Researcher: The target is a thioredoxin-dependent peroxiredoxin from Actinomycetes.

Target sequence: MLEIGSSAPDITLEDTEGKTVRLSGYQGQGPVLIYFMRSATCPVCNRHVQDLVRSELDGVRVLIAVPADRQEAARWKAKRRVPFTVLVGRPHDEVGLARKVFGSMQQSGSILIDAQGIVRHAHGATMPTAGYDKKGITAAVQALRTGV

Starting minibinder sequence: MERPDPREIFERLLKELKRLFREGARSEEEFLERMERFYRNVFEIIWEEYDDDEEAIEIEIEMFSAMMKLLKEFKERER

The two are predicted to dock like this:
Amino acid sequence: MLEIGSSAPDITLEDTEGKTVRLSGYQGQGPVLIYFMRSATCPVCNRHVQDLVRSELDGVRVLIAVPADRQEAARWKAKRRVPFTVLVGRPHDEVGLARKVFGSMQQSGSILIDAQGIVRHAHGATMPTAGYDKKGITAAVQALRTGV
Amino acid sequence: MERPDPREIFERLLKELKRLFREGARSEEEFLERMERFYRNVFEIIWEEYDDDEEAIEIEIEMFSAMMKLLKEFKERER
Repeated sequence: MLEIGSSAPDITLEDTEGKTVRLSGYQGQGPVLIYFMRSATCPVCNRHVQDLVRSELDGVRVLIAVPADRQEAARWKAKRRVPFTVLVGRPHDEVGLARKVFGSMQQSGSILIDAQGIVRHAHGATMPTAGYDKKGITAAVQALRTGV
Repeated sequence: MERPDPREIFERLLKELKRLFREGARSEEEFLERMERFYRNVFEIIWEEYDDDEEAIEIEIEMFSAMMKLLKEFKERER
């Protein structure tokens, strides 16, 4: 997993509309939270996404990463009415969210990148229920707001 | 075909995984490959049929708990 305090890798991805998304493109625009789903079909991960929608993290841009092709991810985004930008392919590999067991036990997790491109929160887990570190996210967002 | 009961599907697939464990996969790699297939089958069936169901969430949690327990037992047996 990425180290807190390190620079986030400048990766280039696609969203569900085929638009190119570079992580460095968000520098200067405020903090970015990326939640990495185990899969679009994971019920627990879907509950976590809906909690992120309800959380309305002020001043934080939320992105969802799914390990799926563009057409599958777009169908999921529409079906679940996800308002966030959805990144496709396997962006998990770029942030060190490994497949623990031959890819079928894909880790889920999250990273928070500040406006300067520095990692402020990084979390990964194999168990679905452990992949959403809401307390860690909330603490990291609050720390950014207070400058600590 | 009528919508299958996800609990019955999960229990059937878990029984098959436990049978593989008891019959002795020849390697950790073979056991993990079978576990991966079990995981994908459960997800494909559960999500397609029951994507917002509290029962589908419960089944996923039980599935991962059972898989991790079996993997731990397999690794301990190999020591």

Modeller: Every structure and binding outcome here is predicted rather than measured.

Researcher: Is Phe43→Asn, in the binder's second helix, likely to hurt the interaction?

Modeller: No, it is predicted to help. Phe43 only grazes the target's Ser39, Thr41 and Pro43, and asparagine makes no lasting contact, so the contacts don't explain the gain. This mutant becomes the reference, the design that subsequent mutations build on and are compared with.

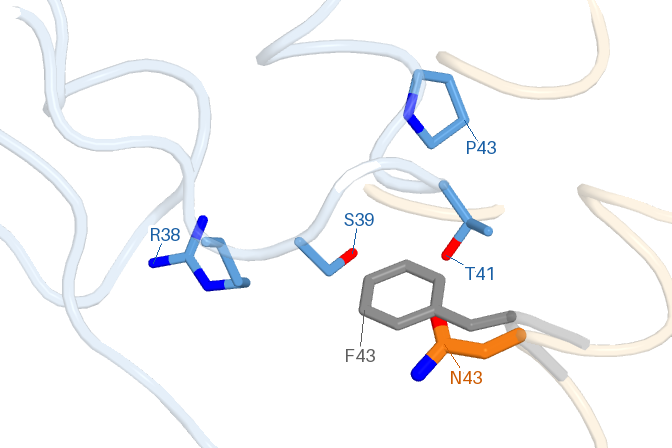
Phe43→Asn near target Arg38, Ser39, Thr41 and Pro43, with the old side chain gray, the new one orange and target residues blue. The close-ups each come from a single predicted structure, whose polar contacts are dashed; a bond that most other predictions lack is treated as absent in the text.

Researcher: Is Met35→Leu with Trp47→Leu, both in helix 2, an improvement or a regression?

Modeller: A predicted improvement, and both are kept. Leu35 rests against target Phe102 as methionine did. Trp47 only brushes target Thr41, whereas Leu47 settles against Thr41, Pro43 and Asn46, perhaps because a smaller hydrophobic group fits better. Binder Glu36 also gains contact with target Gly103 and Ser104. Neither mutation can be credited alone.

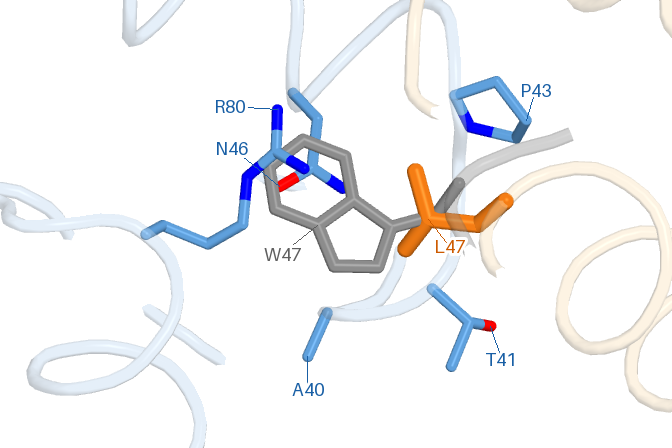
Trp47→Leu near target Thr41, Pro43 and Asn46, with the old binder overlaid on the new pose.

Researcher: How would Glu44→Met in helix 2 with Glu60→Asp in helix 3 change the interaction?

Modeller: They are expected to weaken it, so the reference stands. Either residue at 44 just skims target Thr41. Glu60 lies against target Pro43, Val44 and Pro128 and hydrogen-bonds to the Val44 backbone, while Asp60 keeps only the Val44 packing. Aspartate may be too short for that bond, though its effect isn't isolated.

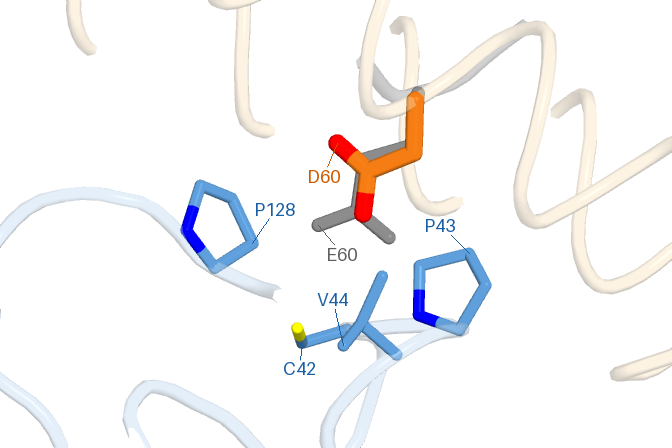
Glu60→Asp beside target Cys42, Pro43, Val44 and Pro128.

Researcher: Is binding tighter or looser with Leu47→Ile in helix 2, Asp52→Trp in the following loop, and Glu60→Val and Met67→Trp in helix 3?

Modeller: Far looser, by prediction. The mutant can't be placed reliably, so its contacts are unknown. In the reference, Asp52 forms a salt bridge with target Arg80, and Glu60 bonds to the target's backbone. Tryptophan and valine can't reproduce those interactions, but any of the mutations could contribute.

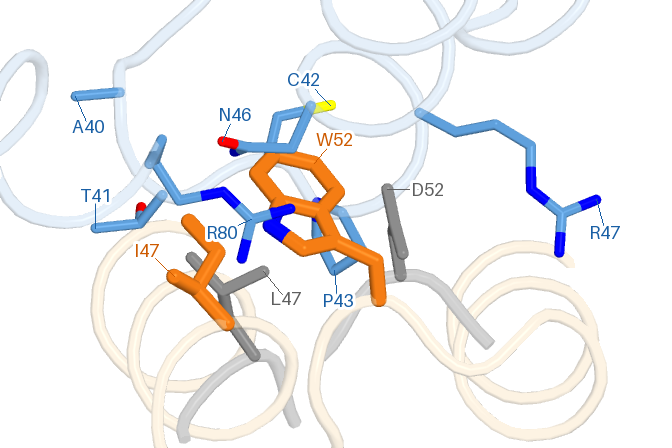
Asp52→Trp and Leu47→Ile, overlaid on the reference pose near target Thr41, Pro43, Asn46, Arg47 and Arg80.

Researcher: Would Leu32→Phe, Leu35→Phe and Glu44→Phe in helix 2, plus Phe64→Lys in helix 3, hurt binding?

Modeller: Yes, the predicted loss is large, and no dependable pose emerges. Binder Phe64 normally nestles among target Val101, Phe102, Thr126, Met127 and Pro128. A charged lysine probably suits that largely hydrophobic patch poorly, and the added rings might also crowd the interface.

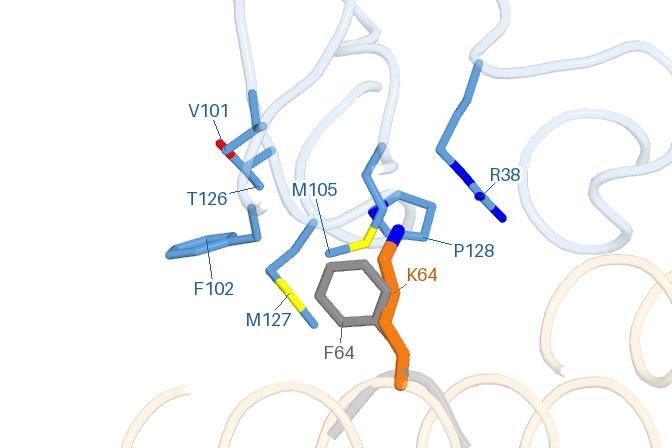
Phe64→Lys among target Val101, Phe102, Thr126, Met127 and Pro128.

Researcher: Is Ile57→Val, in helix 3, a step forward or back?

Modeller: Forward in predicted binding, making it the new reference. Isoleucine touches target Pro43, Val44 and Arg47, while valine, a carbon smaller, keeps only Val44. Binder Asp52 also loses a hydrogen bond to the backbone of target Arg47. These losses don't account for the improvement.

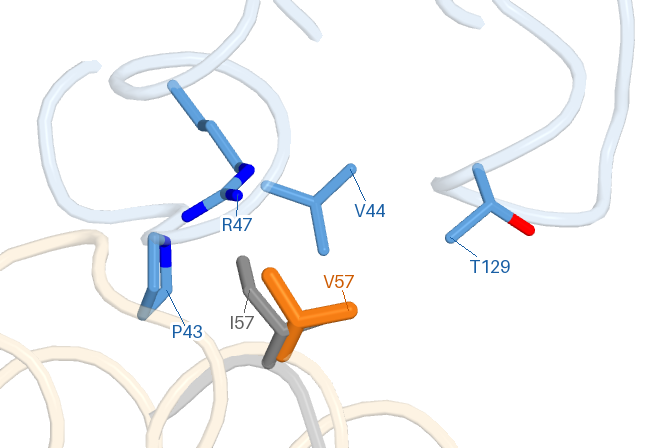
Ile57→Val beside target Pro43, Val44, Arg47 and Thr129.

Researcher: What would Leu47→Arg, Asp52→Pro, Ala56→Leu and Met67→Tyr, running from helix 2 into helix 3, do to binding?

Modeller: They are predicted to weaken it greatly, leaving no trustworthy pose. Arginine puts a charge where Leu47 meets target Thr41, Pro43 and Asn46. Proline removes the acid paired with target Arg80 and constrains the loop. Positions 56 and 67 gain bulk near target Pro43 and Phe102, respectively. Any of these could be responsible.

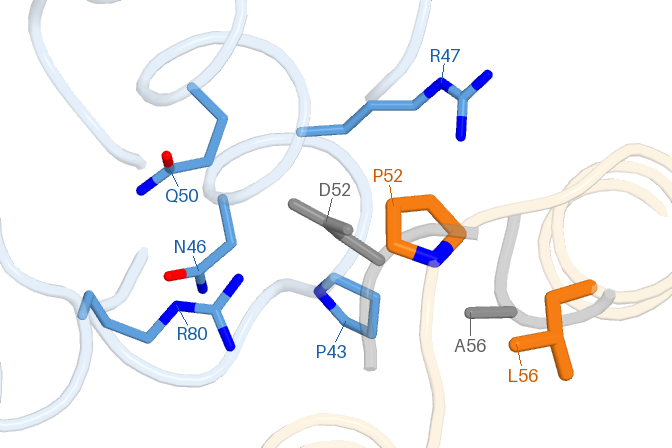
Asp52→Pro and Ala56→Leu, overlaid on the reference pose near target Pro43, Asn46, Arg47 and Arg80.

Researcher: Does Leu71→Arg, in helix 3, make a tighter or looser binder?

Modeller: Neither. Predicted affinity is about the same, so it isn't kept. Leucine grazes target Phe102 and arginine grazes Val101, suggesting that neither contributes much in this setting.

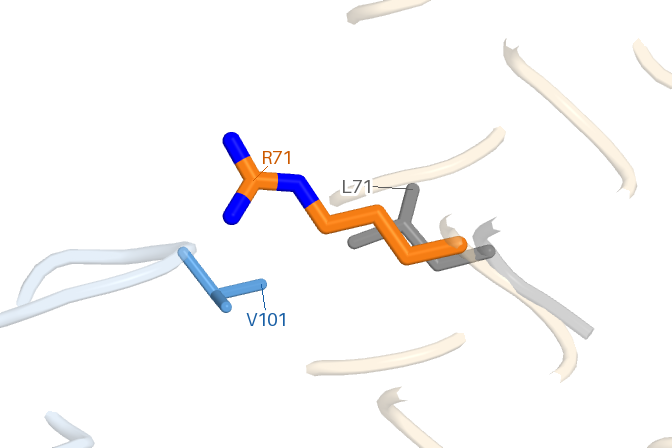
Leu71→Arg near target Val101, with the old binder overlaid on the new pose.

Researcher: Is Glu54→Leu, early in helix 3, likely to do harm?

Modeller: No, computed binding stays about level, and the reference is unchanged. Both side chains only brush target Arg47. The pose shifts, with binder Tyr39 gaining hydrogen bonds to target Arg38 and the Ser104 backbone, while binder Glu36 loses its bond to that backbone. Such changes may offset each other.

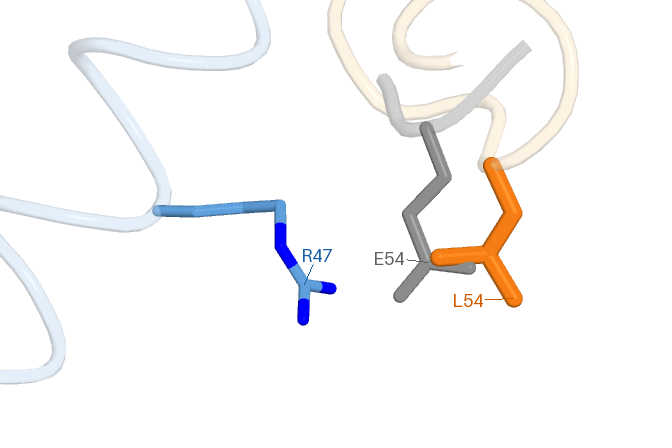
Glu54→Leu near target Arg47, with the old binder overlaid on the new pose.

Researcher: Is the loop mutation Asp51→Gln an improvement or a regression?

Modeller: Neither. It is predicted to perform on par and isn't adopted. A salt bridge to target Arg80 becomes a hydrogen bond, suggesting that the charge at 51 is dispensable.

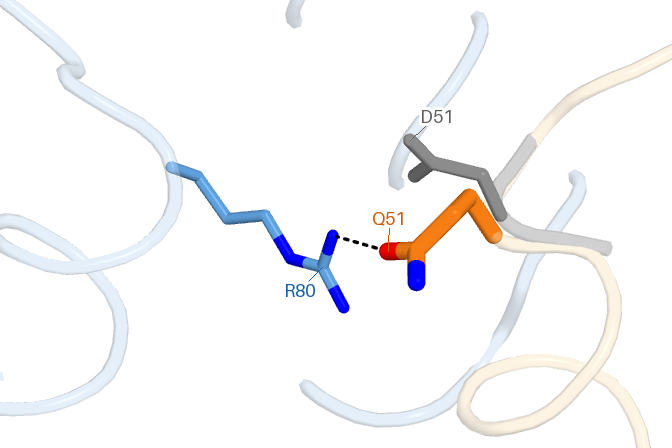
Asp51→Gln beside target Arg80.

Researcher: How would Glu36→Met with Tyr39→Leu, both in helix 2, affect the interaction?

Modeller: They would sharply weaken predicted binding. Glu36 lies along the target loop from Phe102 to Met105, hydrogen-bonding to Ser104's side chain and backbone. Methionine still touches Ser104 and Met105 but loses those bonds. Leu39 gives up tyrosine's packing against target Phe102 and Met105. Either loss, or both, could matter.

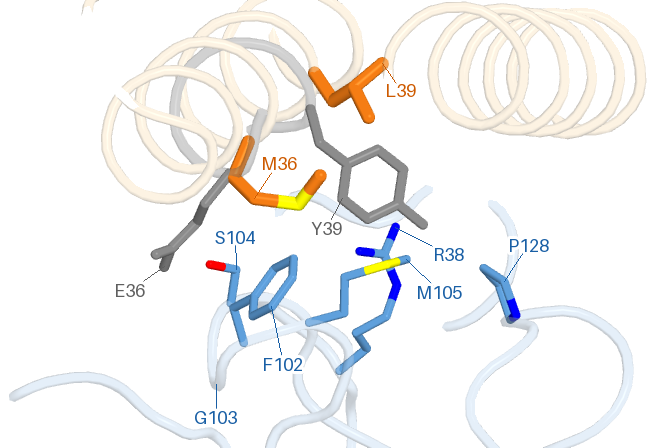
Glu36→Met and Tyr39→Leu near target Phe102, Gly103, Ser104 and Met105.

Researcher: Is the Glu60→Pro mutant tighter or looser than the reference?

Modeller: Looser, as modelled. Proline touches only target Pro43, losing Val44, Pro128 and the hydrogen bond to Val44's backbone. It may also strain helix 3. As with aspartate, the result is consistent with a need for glutamate's long polar reach.

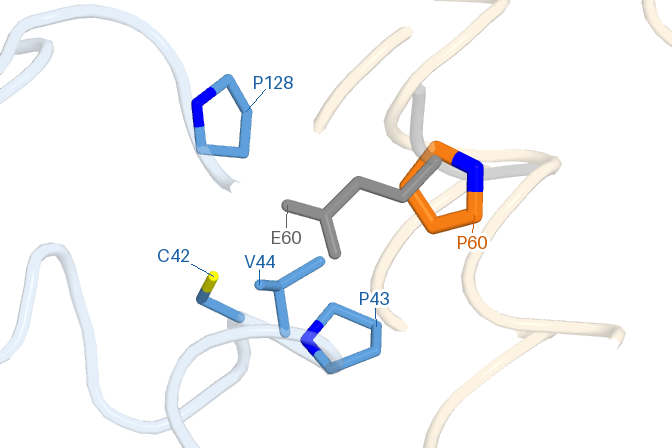
Glu60→Pro beside target Cys42, Pro43, Val44 and Pro128.

Researcher: Would combining Leu32→Glu, Asp51→Gly, Met67→Leu and Leu71→Arg hurt the interaction?

Modeller: No, it is expected to help, and all four enter the reference. Where the old leucines only skim the target, Glu32 hydrogen-bonds to the backbone of target Gly103, and Arg71 bonds to that of Val101 while leaning on Phe102. Leu67 retains contact with target Phe102, and Gly51 gives up the salt bridge to target Arg80. Polar partners may suit the target loop's exposed backbone, but Leu71→Arg alone is neutral, so any benefit from it seems to depend on the other mutations.

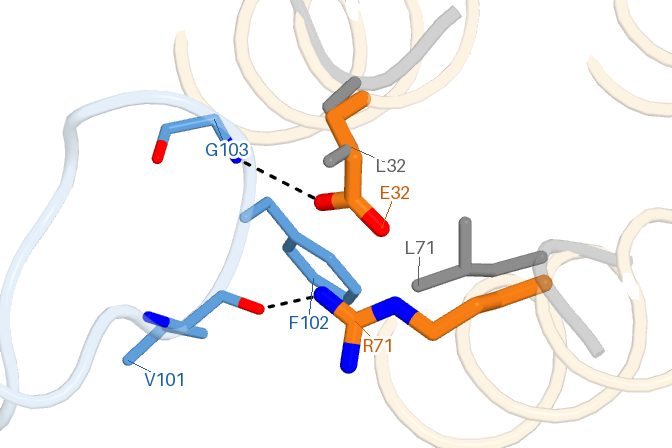
Leu32→Glu and Leu71→Arg near target Val101, Phe102 and Gly103.

Researcher: Does Glu48→Asp, in helix 2, improve on that reference or fall behind?

Modeller: It falls behind in predicted binding. Glu48 has no persistent contact and Asp48 scarcely reaches target Thr41, so there is no clear local explanation. Farther away, binder Glu32 loses its bond to target Gly103, and binder Glu36 loses contact with target Phe102 and Met105.

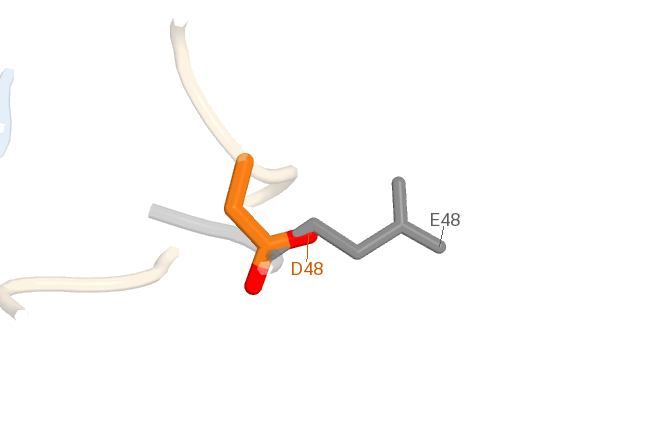
Glu48→Asp, with no target residue close enough to be drawn.

Researcher: How would Leu35→Tyr in helix 2 with Leu67→Trp in helix 3 change binding?

Modeller: The prediction is much weaker binding. Both rings still meet target Phe102, and Trp67 adds target Val101. However, binder Glu32, Tyr39 and Arg40 lose contacts with target Gly103, Arg38 and Met105, respectively. Extra bulk around Phe102 may unseat the neighbouring interactions.

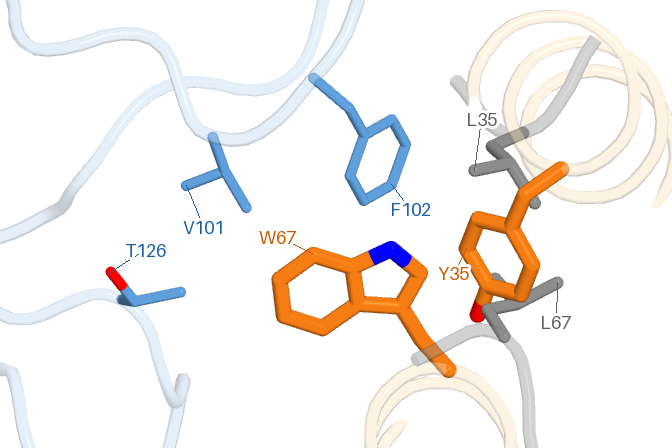
Leu67→Trp and Leu35→Tyr near target Val101, Phe102 and Thr126.

Researcher: Does Glu54→Asp tighten or loosen binding?

Modeller: Neither. Modelled affinity roughly matches the reference, which keeps Glu54. Here both acids form a salt bridge with target Arg47, so that pairing appears to tolerate a shorter side chain.

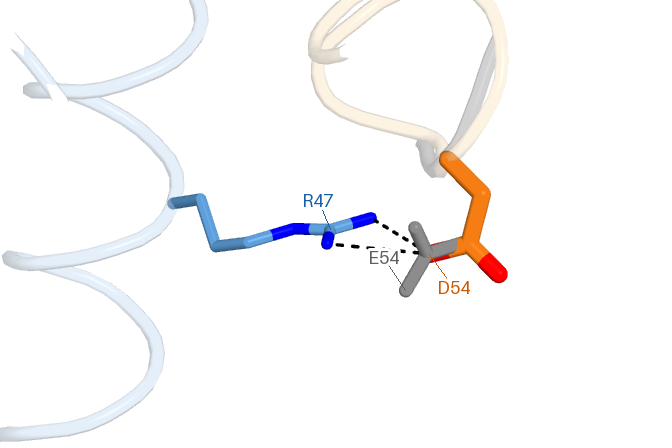
Glu54→Asp beside target Arg47.

Researcher: Are Glu44→Lys in helix 2 and Ile61→Val in helix 3 likely to hurt?

Modeller: No, predicted binding is about the same, and neither is carried forward. Lys44 rests on target Thr41 as glutamate does, despite the reversed charge. Val61 trades isoleucine's packing against target Thr129 for glancing contact with Met127 and Thr129. Both positions seem to allow some latitude.

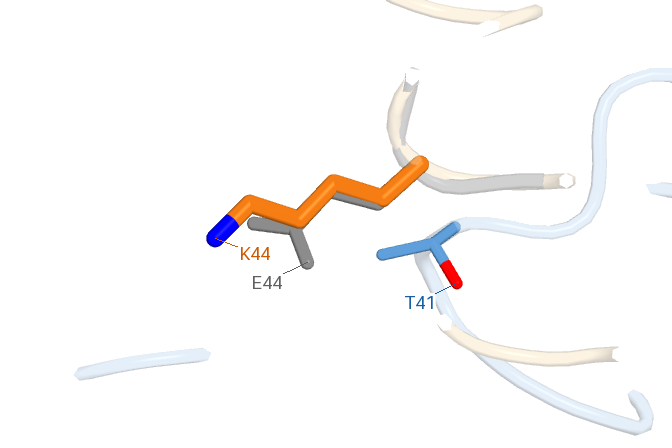
Glu44→Lys beside target Thr41.

Researcher: Is the mutant with Glu32→Gln, Glu36→Gln, Phe64→Trp and Arg71→Leu an improvement or a regression?

Modeller: A large predicted regression. Gln32 bonds to the backbone of target Phe102 and Gly103, and Trp64 touches the same residues as phenylalanine. But Gln36 loses much of its packing and the bond to target Ser104's backbone, and Leu71 can't bond to target Val101. Those losses or tryptophan's bulk could be the cause.

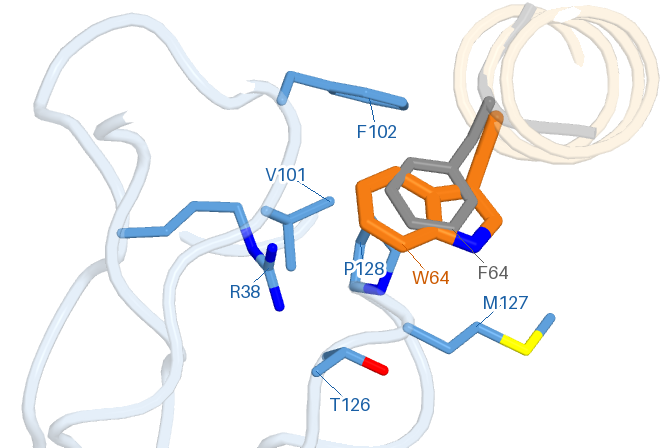
Phe64→Trp among target Val101, Phe102, Thr126, Met127 and Pro128.

Researcher: How would Glu32→Ile in helix 2, with Ile61→His, Met68→Leu and Arg71→Tyr in helix 3, alter the interaction?

Modeller: They are expected to weaken it severely. Ile32, Leu68 and Tyr71 all lie against target Phe102, and His61 adds a hydrogen bond to target Thr129. Yet the bonds from binder positions 32 and 71 to the target's backbone disappear, and binder Tyr39 loses target Arg38 and Phe102. Packing may be a poor substitute for those bonds, though no mutation is isolated.

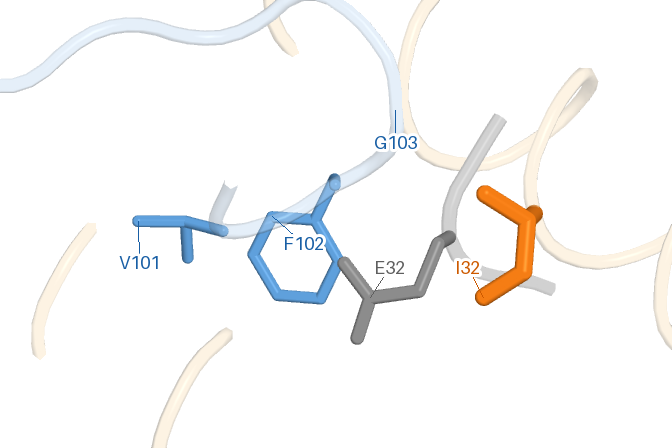
Glu32→Ile near target Val101, Phe102 and Gly103.

Researcher: Which design is best overall?

Modeller: The one carrying Leu32→Glu, Met35→Leu, Phe43→Asn, Trp47→Leu, Asp51→Gly, Ile57→Val, Met67→Leu and Leu71→Arg. Its predicted binding is far better than the starting design's, and its interface is modelled with confidence.

Final sequence: MERPDPREIFERLLKELKRLFREGARSEEEFEERLERFYRNVNEIILEEYGDDEEAVEIEIEMFSALMKLRKEFKERER

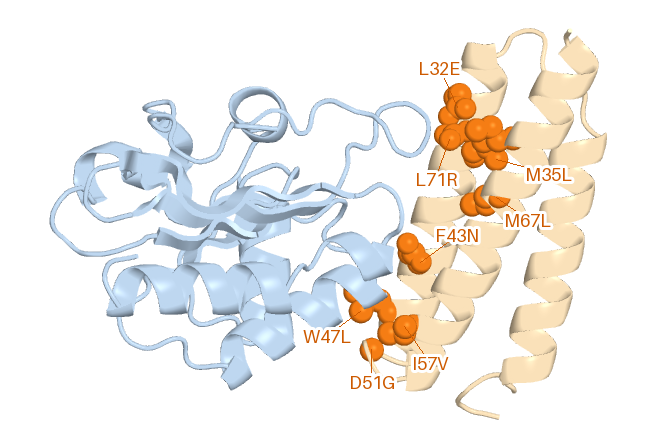
The final complex, with the target pale blue, the binder pale orange and side chains that differ from the start as orange spheres.

Researcher: What does this target want from a binder?

Modeller: The predictions favor hydrophobic packing around target Phe102, from binder Leu35, Tyr39, Phe64, Leu67 and Met68, with Phe64 also reaching target Met127 and Pro128. Around that patch they favor long polar side chains, with Glu32, Glu36 and Arg71 bonding to the target's backbone at Gly103, Ser104 and Val101, respectively.

Along target Thr41 to Arg47, they favor modest side chains, namely binder Asn43, Leu47 and Val57, plus a glutamate at 60 to reach the backbone of target Val44. Binder acids at 52 and 54 pair with target Arg80 and Arg47, although 54 appears tolerant, as do 44 and 51.

They argue against proline at 60 and aspartate at 48. With less certainty about individual causes, they also disfavor combinations that shorten Glu60, remove the bonds to the target's backbone, replace Asp52 or Phe64, or put large aromatic rings at 35 and 67.